The surface that this binder covered was mostly the exposed face of a helical stretch of the target, where small and hydrophobic side chains lay between charged ones. The target was a YCII-related domain-containing protein from Betaproteobacteria. The starting design, a minibinder of 71 residues and three helices, rested on that face and also reached the target's arginine-rich C-terminal tail.

Target sequence: MSLKHVVILRAGPQWQAGQPLRSQRFHVEHLAHWGKWLNKGLLLEGGHFMDHSGGLMILAEGVTEEDAMDFASKDPAVKNGVLIAYVKPWYQTVTSLVAAPTARPRDPDRF

Starting binder sequence: GKPPSPEAFRELVEEVFDIMDFFPEQGYVDYNEEVFERIFRSMYEDEFGGSPDKYMKEFRKYVREYLKRKQ

Here is the predicted structure of the unmutated complex.
Amino acid sequence: MSLKHVVILRAGPQWQAGQPLRSQRFHVEHLAHWGKWLNKGLLLEGGHFMDHSGGLMILAEGVTEEDAMDFASKDPAVKNGVLIAYVKPWYQTVTSLVAAPTARPRDPDRF
Amino acid sequence: GKPPSPEAFRELVEEVFDIMDFFPEQGYVDYNEEVFERIFRSMYEDEFGGSPDKYMKEFRKYVREYLKRKQ
């Protein structure tokens, strides 16, 4: 059991109502933004609700509310009013036994 | 903003591809040049400010090489 922070994403003023994330402006940039924290092991899990009302990002232990809000505020979807971000402390009472993800090693043969 | 050093430019390119390595093949993001360019532009502007326009030809060469290695 651990205390973590989560980012709740809600549709903002520029969200196209009733449309999925992949139809929204900046959806690619939004996914890439959170991909940065996924790669650093700071994002444990992220997704968007199937009713198209927004999404949820579950952050690694040790990520503070201040750091989470700072990072979320730089999401291009948030900057452009497509999403609104709220950070909440979250006490994780149940979880799988799978070890937490770590930063991914870079492919040395990419180029 | 000040243009990146060659090392900072290479690091940004590597970060774009680190992100693309994690995206699932389930329809969220198309693996095409336009998507890579949108991501690169967004991350370049966030990191360095200003337009990455003068680096786009070099970036596209990296994208083509990356896509060949994924085949």

All structures and binding changes here came from computational predictions of each variant's interface, and none was measured. Each mutant was built on the best design so far, called the current lead, and compared with it. Replacements were always made in the binder.

Predicted affinity after D46M stood about level with that of the starting design. In helix 2, D46 had formed a salt bridge with target K36, whereas the methionine lay against target H33 and K74. The new packing may have made up for the lost charge pair. The starting design remained the current lead.

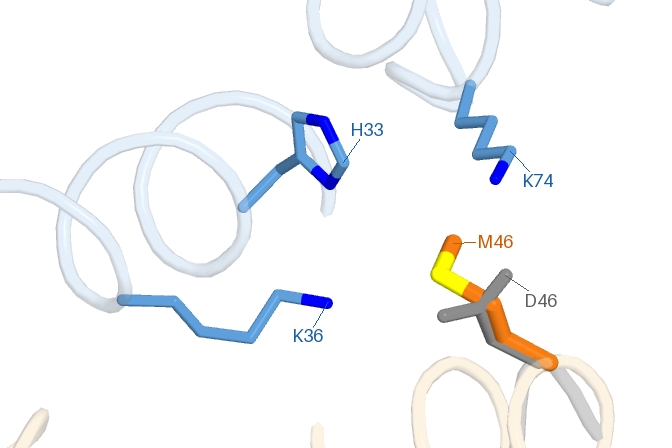
D46M, with the old side chain in gray, the new one in orange, and target H33, K36 and K74 in blue. Only one of the repeated predictions is pictured each time, with dashes for its possible hydrogen bonds; a bond that most other predictions lack is treated as absent in the text.

For binding to the target, the pair R38L and S42K was predicted to be highly detrimental. Both positions lay in helix 2, where R38 had rested against target V28 and E29 and formed a salt bridge with the latter, which S42 also touched. The mutant could not be placed reliably on the target, so its new contacts were unknown. Losing the salt bridge was a plausible cause, but the two replacements could not be judged separately, and neither was kept.

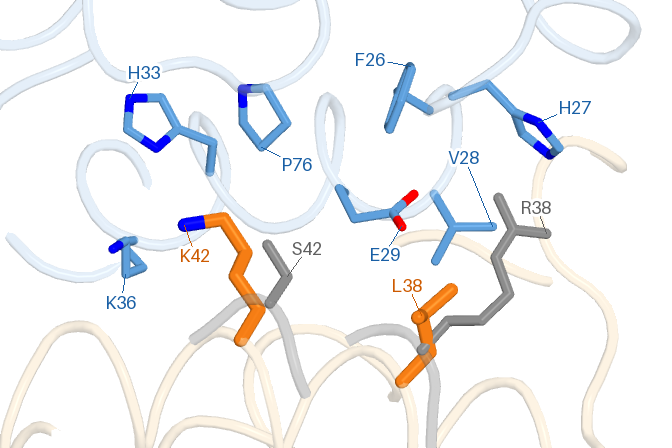
R38L and S42K, with target residues including V28, E29 and H33.

Here is what Y28L did to the binder: it raised the predicted affinity greatly. The tyrosine, in the loop after helix 1, had only grazed target H27 and L31, and the leucine made similarly light contact with target R22 and L31. Elsewhere, binder F23 gained packing against target G35 and binder E14 gained a salt bridge with target R106, while a backbone hydrogen bond between binder D18 and target N39 disappeared. The smaller loop residue may have let helix 1 settle more favorably. This mutant became the current lead.

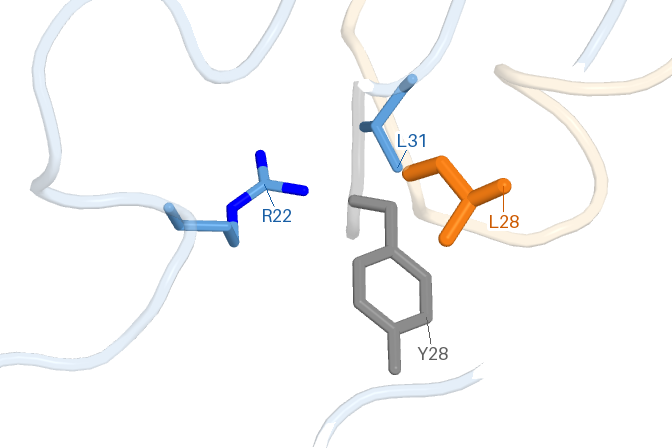
Y28L beside target R22 and L31.

The modelled interaction of the mutant carrying R38M and R69L lost a great deal of strength against the current lead. Methionine at position 38 still touched target V28 but gave up both the packing and the salt bridge with target E29. In helix 3, R69 had hydrogen-bonded to the backbone of target D109 and leaned on target R110, and leucine scarcely reached either. Packing also vanished between binder D18 and target R106, and between binder Y66 and target R110. Either replacement could have done the damage, and both were dropped.

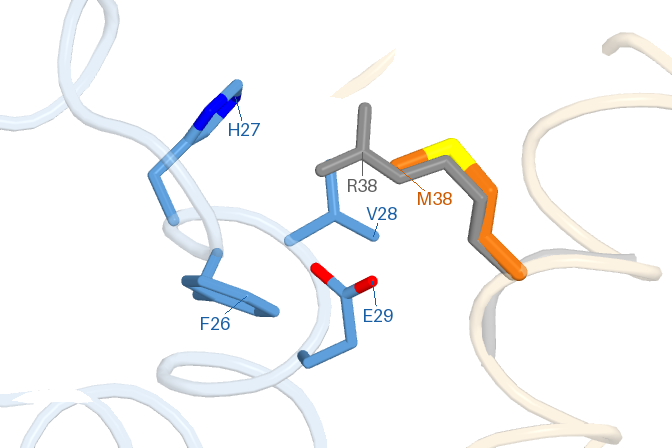
R38M near target F26, H27, V28 and E29.

Relative to the current lead, P24S was predicted to bind better. Neither proline nor serine at this position, late in helix 1, held a lasting contact with the target. However, binder D30 gained a salt bridge with target R22 and binder V35 came to rest on target V28, while the salt bridges from binder E11 and D21 to target R106 and R110, respectively, were lost. Proline restricts the backbone and lacks the amide hydrogen used in helical hydrogen bonds, so removing it may have let the neighboring loop adjust. P24S joined Y28L in the current lead.

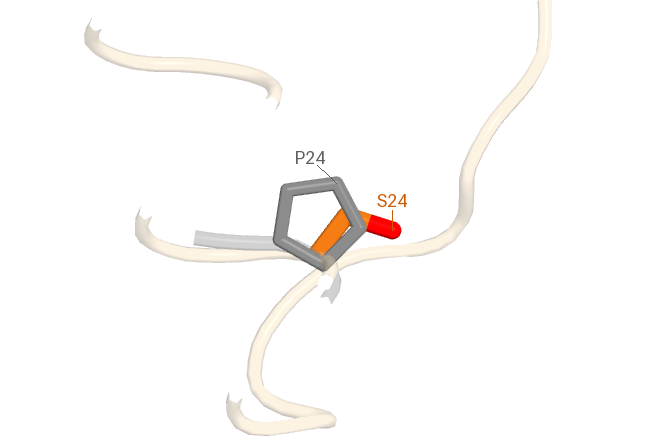
P24S, with no target residue close enough to be drawn.

Carrying D18N and Y66H, the design was expected to bind much as the current lead did. D18 in helix 1 and Y66 in helix 3 had both lain against target R110, the aspartate also forming a salt bridge with it. Neither new residue kept a steady target contact, and a backbone hydrogen bond between binder L28 and target R22 was lost too. That so little changed suggested that these contacts contributed little, as is often true of salt bridges exposed to water. The pair was not carried forward.

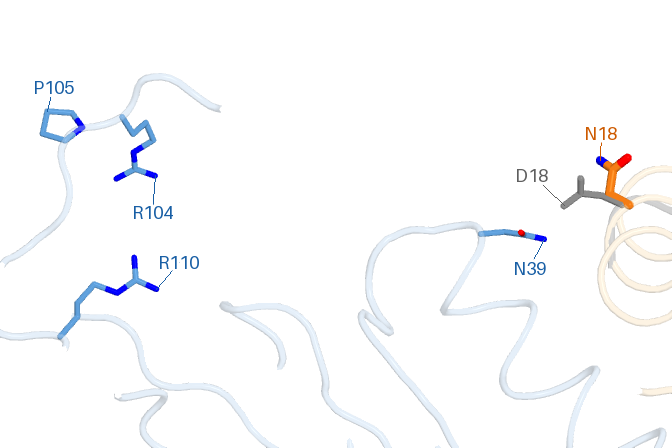
D18N with target N39, R104, P105 and R110.

Computed affinity after F17D fell below that of the current lead. The phenylalanine in helix 1 had nestled against target R110 and F111, while the aspartate made no persistent contact. A nearby arginine was thus no guarantee of a new salt bridge, and the short, charged side chain probably lacked the nonpolar surface that this position needed. F17 was retained.

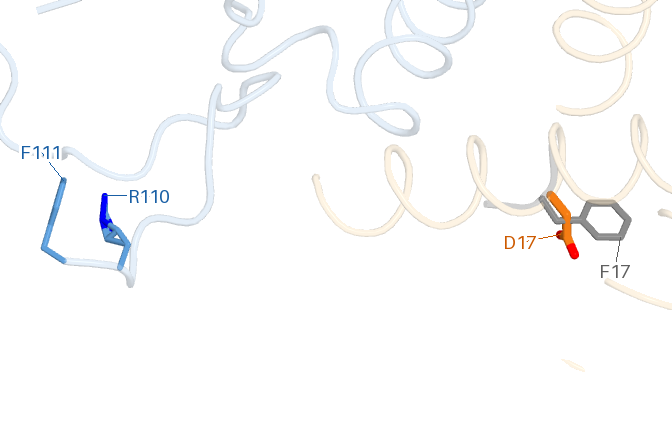
F17D near target R110 and F111.

I19V was detrimental to predicted binding. From helix 1, the isoleucine had spanned target A32, G35 and K36, but the valine reached only the alanine. Alanine and glycine leave a shallow hollow on a helix surface that a partner's side chain can fill, and valine, shorter by a single carbon, apparently filled it less well. The current lead kept I19.

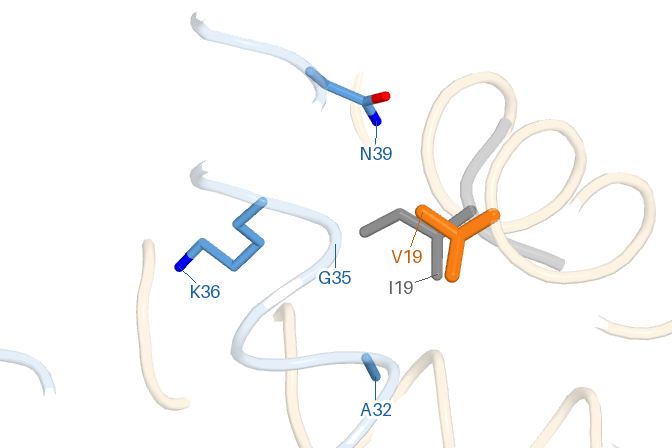
I19V facing target A32, G35, K36 and N39.

The effect of R38F on the binder was to lower its predicted affinity sharply. The arginine had supplied packing against target V28 and E29 as well as the salt bridge to that glutamate, and with phenylalanine no dependable bound arrangement emerged. This time the helix 2 position had been changed alone. Together with the leucine and methionine mutants, the result suggested that hydrophobic bulk could not stand in for a long, positively charged side chain opposite target E29. R38 stayed.

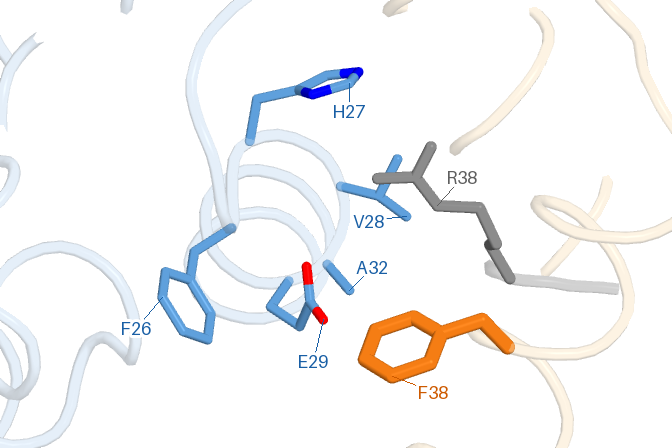
R38F with target residues including V28, E29 and A32.

The interaction made by the F22V mutant was modelled as far weaker than that of the current lead. F22 in helix 1 had sat against target L38, which the valine only brushed. Valine was probably too short to bridge the gap, and its branching close to the backbone also suits helices less well. The replacement was discarded.

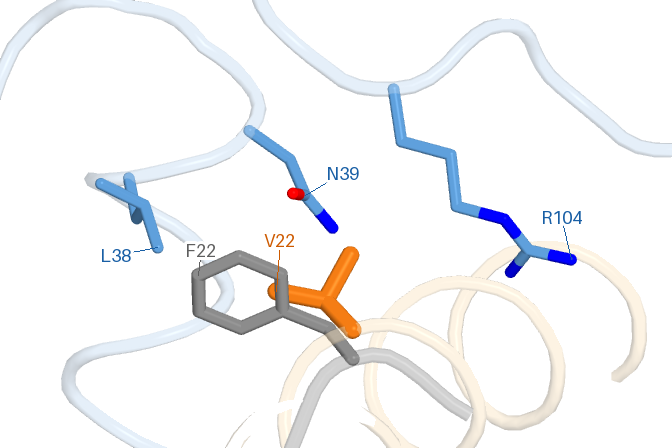
F22V near target L38, N39 and R104.

Compared with the current lead, F17I was predicted to bind about the same. Isoleucine preserved the contacts that phenylalanine had made from helix 1 with target R110 and F111. Set beside the aspartate mutant, this implied that hydrophobic character mattered at position 17 but that an aromatic ring was optional. The current lead was unchanged.

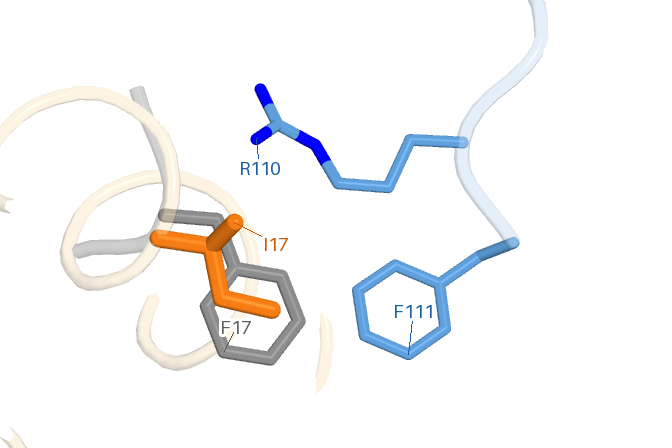
F17I beside target R110 and F111.

With F22H, the design was computed to be about as strong a binder as the current lead. Histidine lay against target L38 just as phenylalanine had. Since a more polar ring served where the hydrophobic valine had not, reach and a flat shape seemed to count for more at this helix 1 position than hydrophobicity alone. With no gain from the swap, F22 was kept.

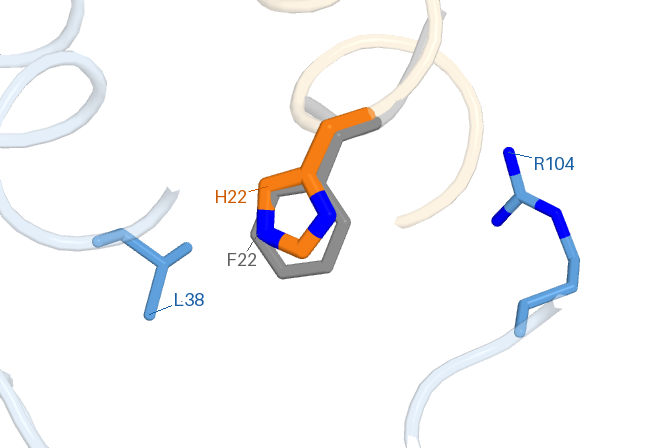
F22H near target L38 and R104.

Predicted affinity after D18F and S42R stood far below that of the current lead. In helix 1, position 18 exchanged its packing and salt bridge with target R110 for contact with target N39. In helix 2, the serine had touched only target E29, while the arginine extended to target A32 and P76 as well. Binder L28 gained packing against target L31 but lost its backbone hydrogen bond with target R22, and binder I19 parted from target A32. The larger side chains may have disturbed the fit even as they found new partners, although neither could be blamed alone. Both were set aside.

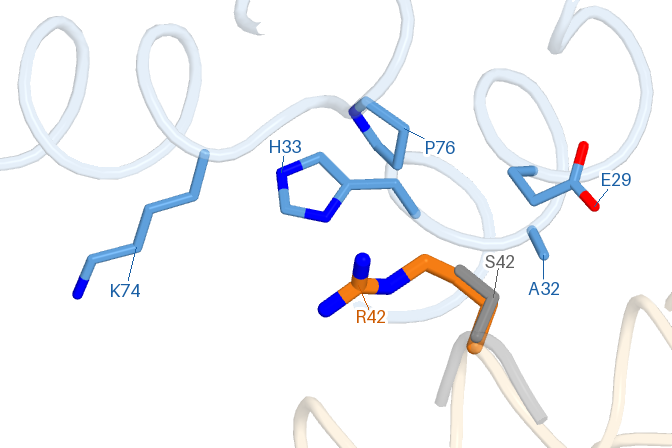
S42R among target E29, A32, H33, K74 and P76.

For binding to the target, the combination of Q26R and I39A was predicted to be beneficial. Position 26, at the end of helix 1, had no stable target contact before or after. I39 in helix 2 had pressed against target V28 and A32, which the alanine only skimmed. Meanwhile, binder M20 and M43 gained contact with target A32, and binder I19 lost it. Trimming the isoleucine may have made room for the flexible methionines, but an indirect effect of the arginine could not be excluded. Both replacements entered the current lead.

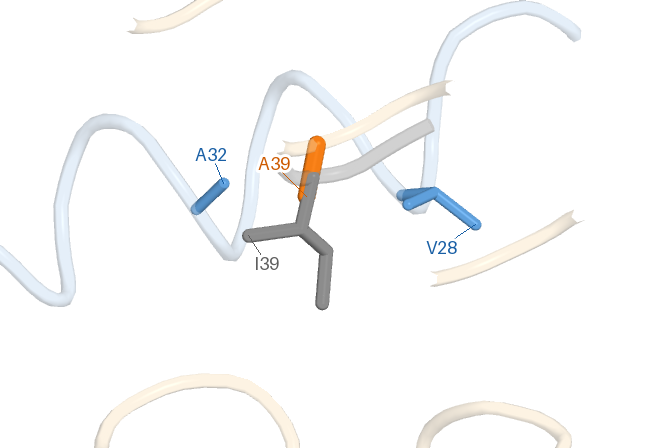
I39A opposite target V28 and A32.

What D18K did to this binder was to leave its expected affinity essentially unchanged. By this stage D18 in helix 1 no longer held any steady contact with the target, and the lysine reached target N39. Tolerance of a full charge reversal suggested that the negative charge here mattered little. The lysine was not adopted.

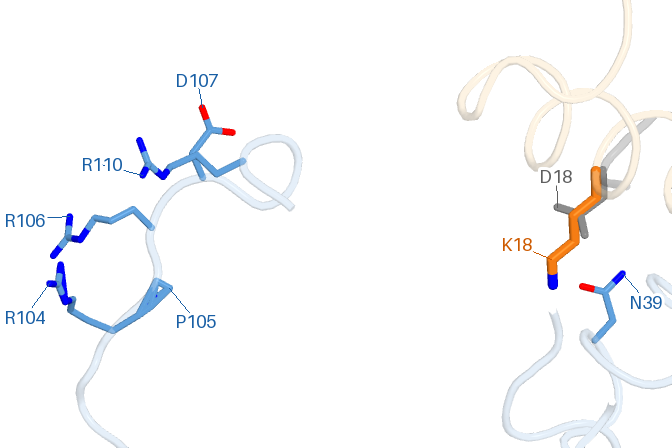
D18K with target residues including N39, R104, R106 and R110.

The modelled interaction of the K61R mutant kept roughly the strength of the current lead. Neither lysine nor arginine at this helix 3 position engaged the target in any lasting way. The result was consistent with a swap that preserved the charge away from the interface, and K61 remained.

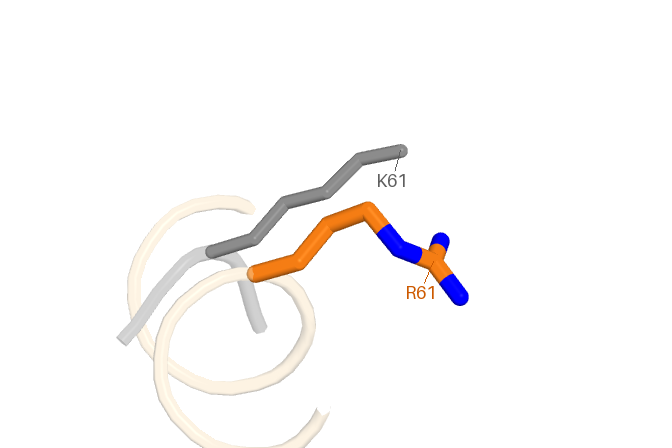
K61R, with no target residue near enough to be shown.

Relative to the current lead, L28V was predicted to bind worse. The loop leucine had lightly touched target R22, H27 and L31, whereas the valine settled more firmly against target L31 alone. These contacts did not clearly explain the loss. With both tyrosine and valine faring worse, leucine may have offered the size and shape that best suited the loop, and it was retained.

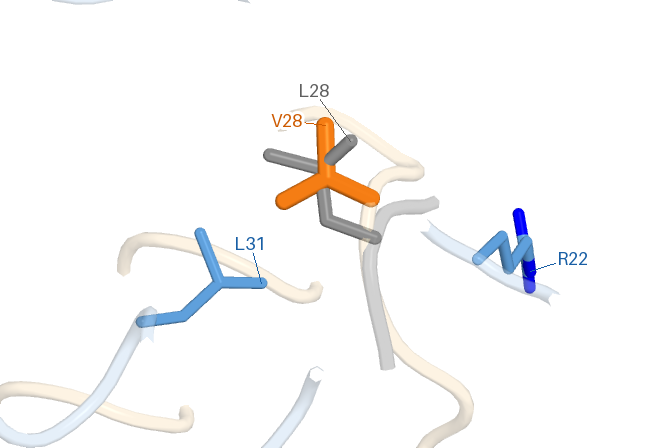
L28V beside target R22 and L31.

The best design overall therefore carried P24S, Q26R, Y28L and I39A. It was predicted to bind far better than the starting design, and its interface was modelled with confidence.

Final binder sequence: GKPPSPEAFRELVEEVFDIMDFFSERGLVDYNEEVFERAFRSMYEDEFGGSPDKYMKEFRKYVREYLKRKQ

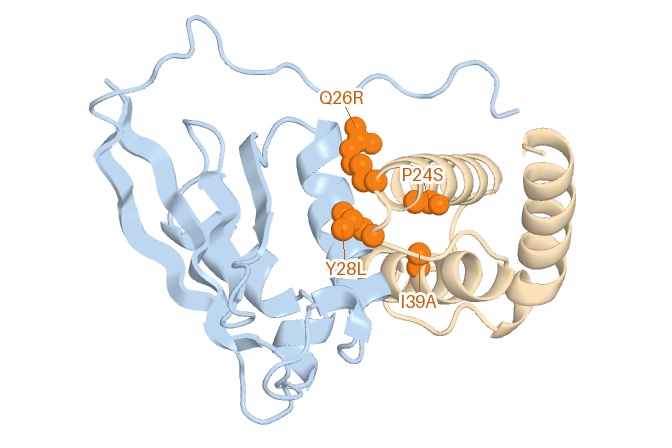
The whole final complex, with the target in pale blue, the binder in pale orange, and the side chains that differ from the start as orange spheres.

Taken together, the predictions favored a binder that laid nonpolar side chains along the target's helical face and paired with the charges around it. From binder helix 1, I19 covered target G35 and K36, M20 met target A32, F22 met target L38, and F23 covered target L31 and G35. From helix 2, V35 and R38 lay against target V28, S42 against target E29, and M43 against target A32 and K36. Salt bridges joined binder R38 to target E29 and binder D46 to target K36, although methionine could replace that aspartate at no clear cost. The binder's loop held target R22 through a G27 backbone hydrogen bond and a D30 salt bridge. Contacts with the target's tail were no longer a steady part of the final interface.

The clearest predicted preferences in the binder were for arginine at 38, a ring such as phenylalanine or histidine at 22, the full reach of isoleucine at 19, and leucine at 28. Serine was favored over proline at 24, a hydrophobic residue suited 17 while it contacted the tail, and alanine at 39 was favored in company with arginine at 26. The predictions argued against hydrophobic replacements at 38, shortening to valine at 19, 22 or 28, and aspartate at 17. They also gave reason for caution over long, positively charged side chains at 42, though these were only ever tried alongside another replacement.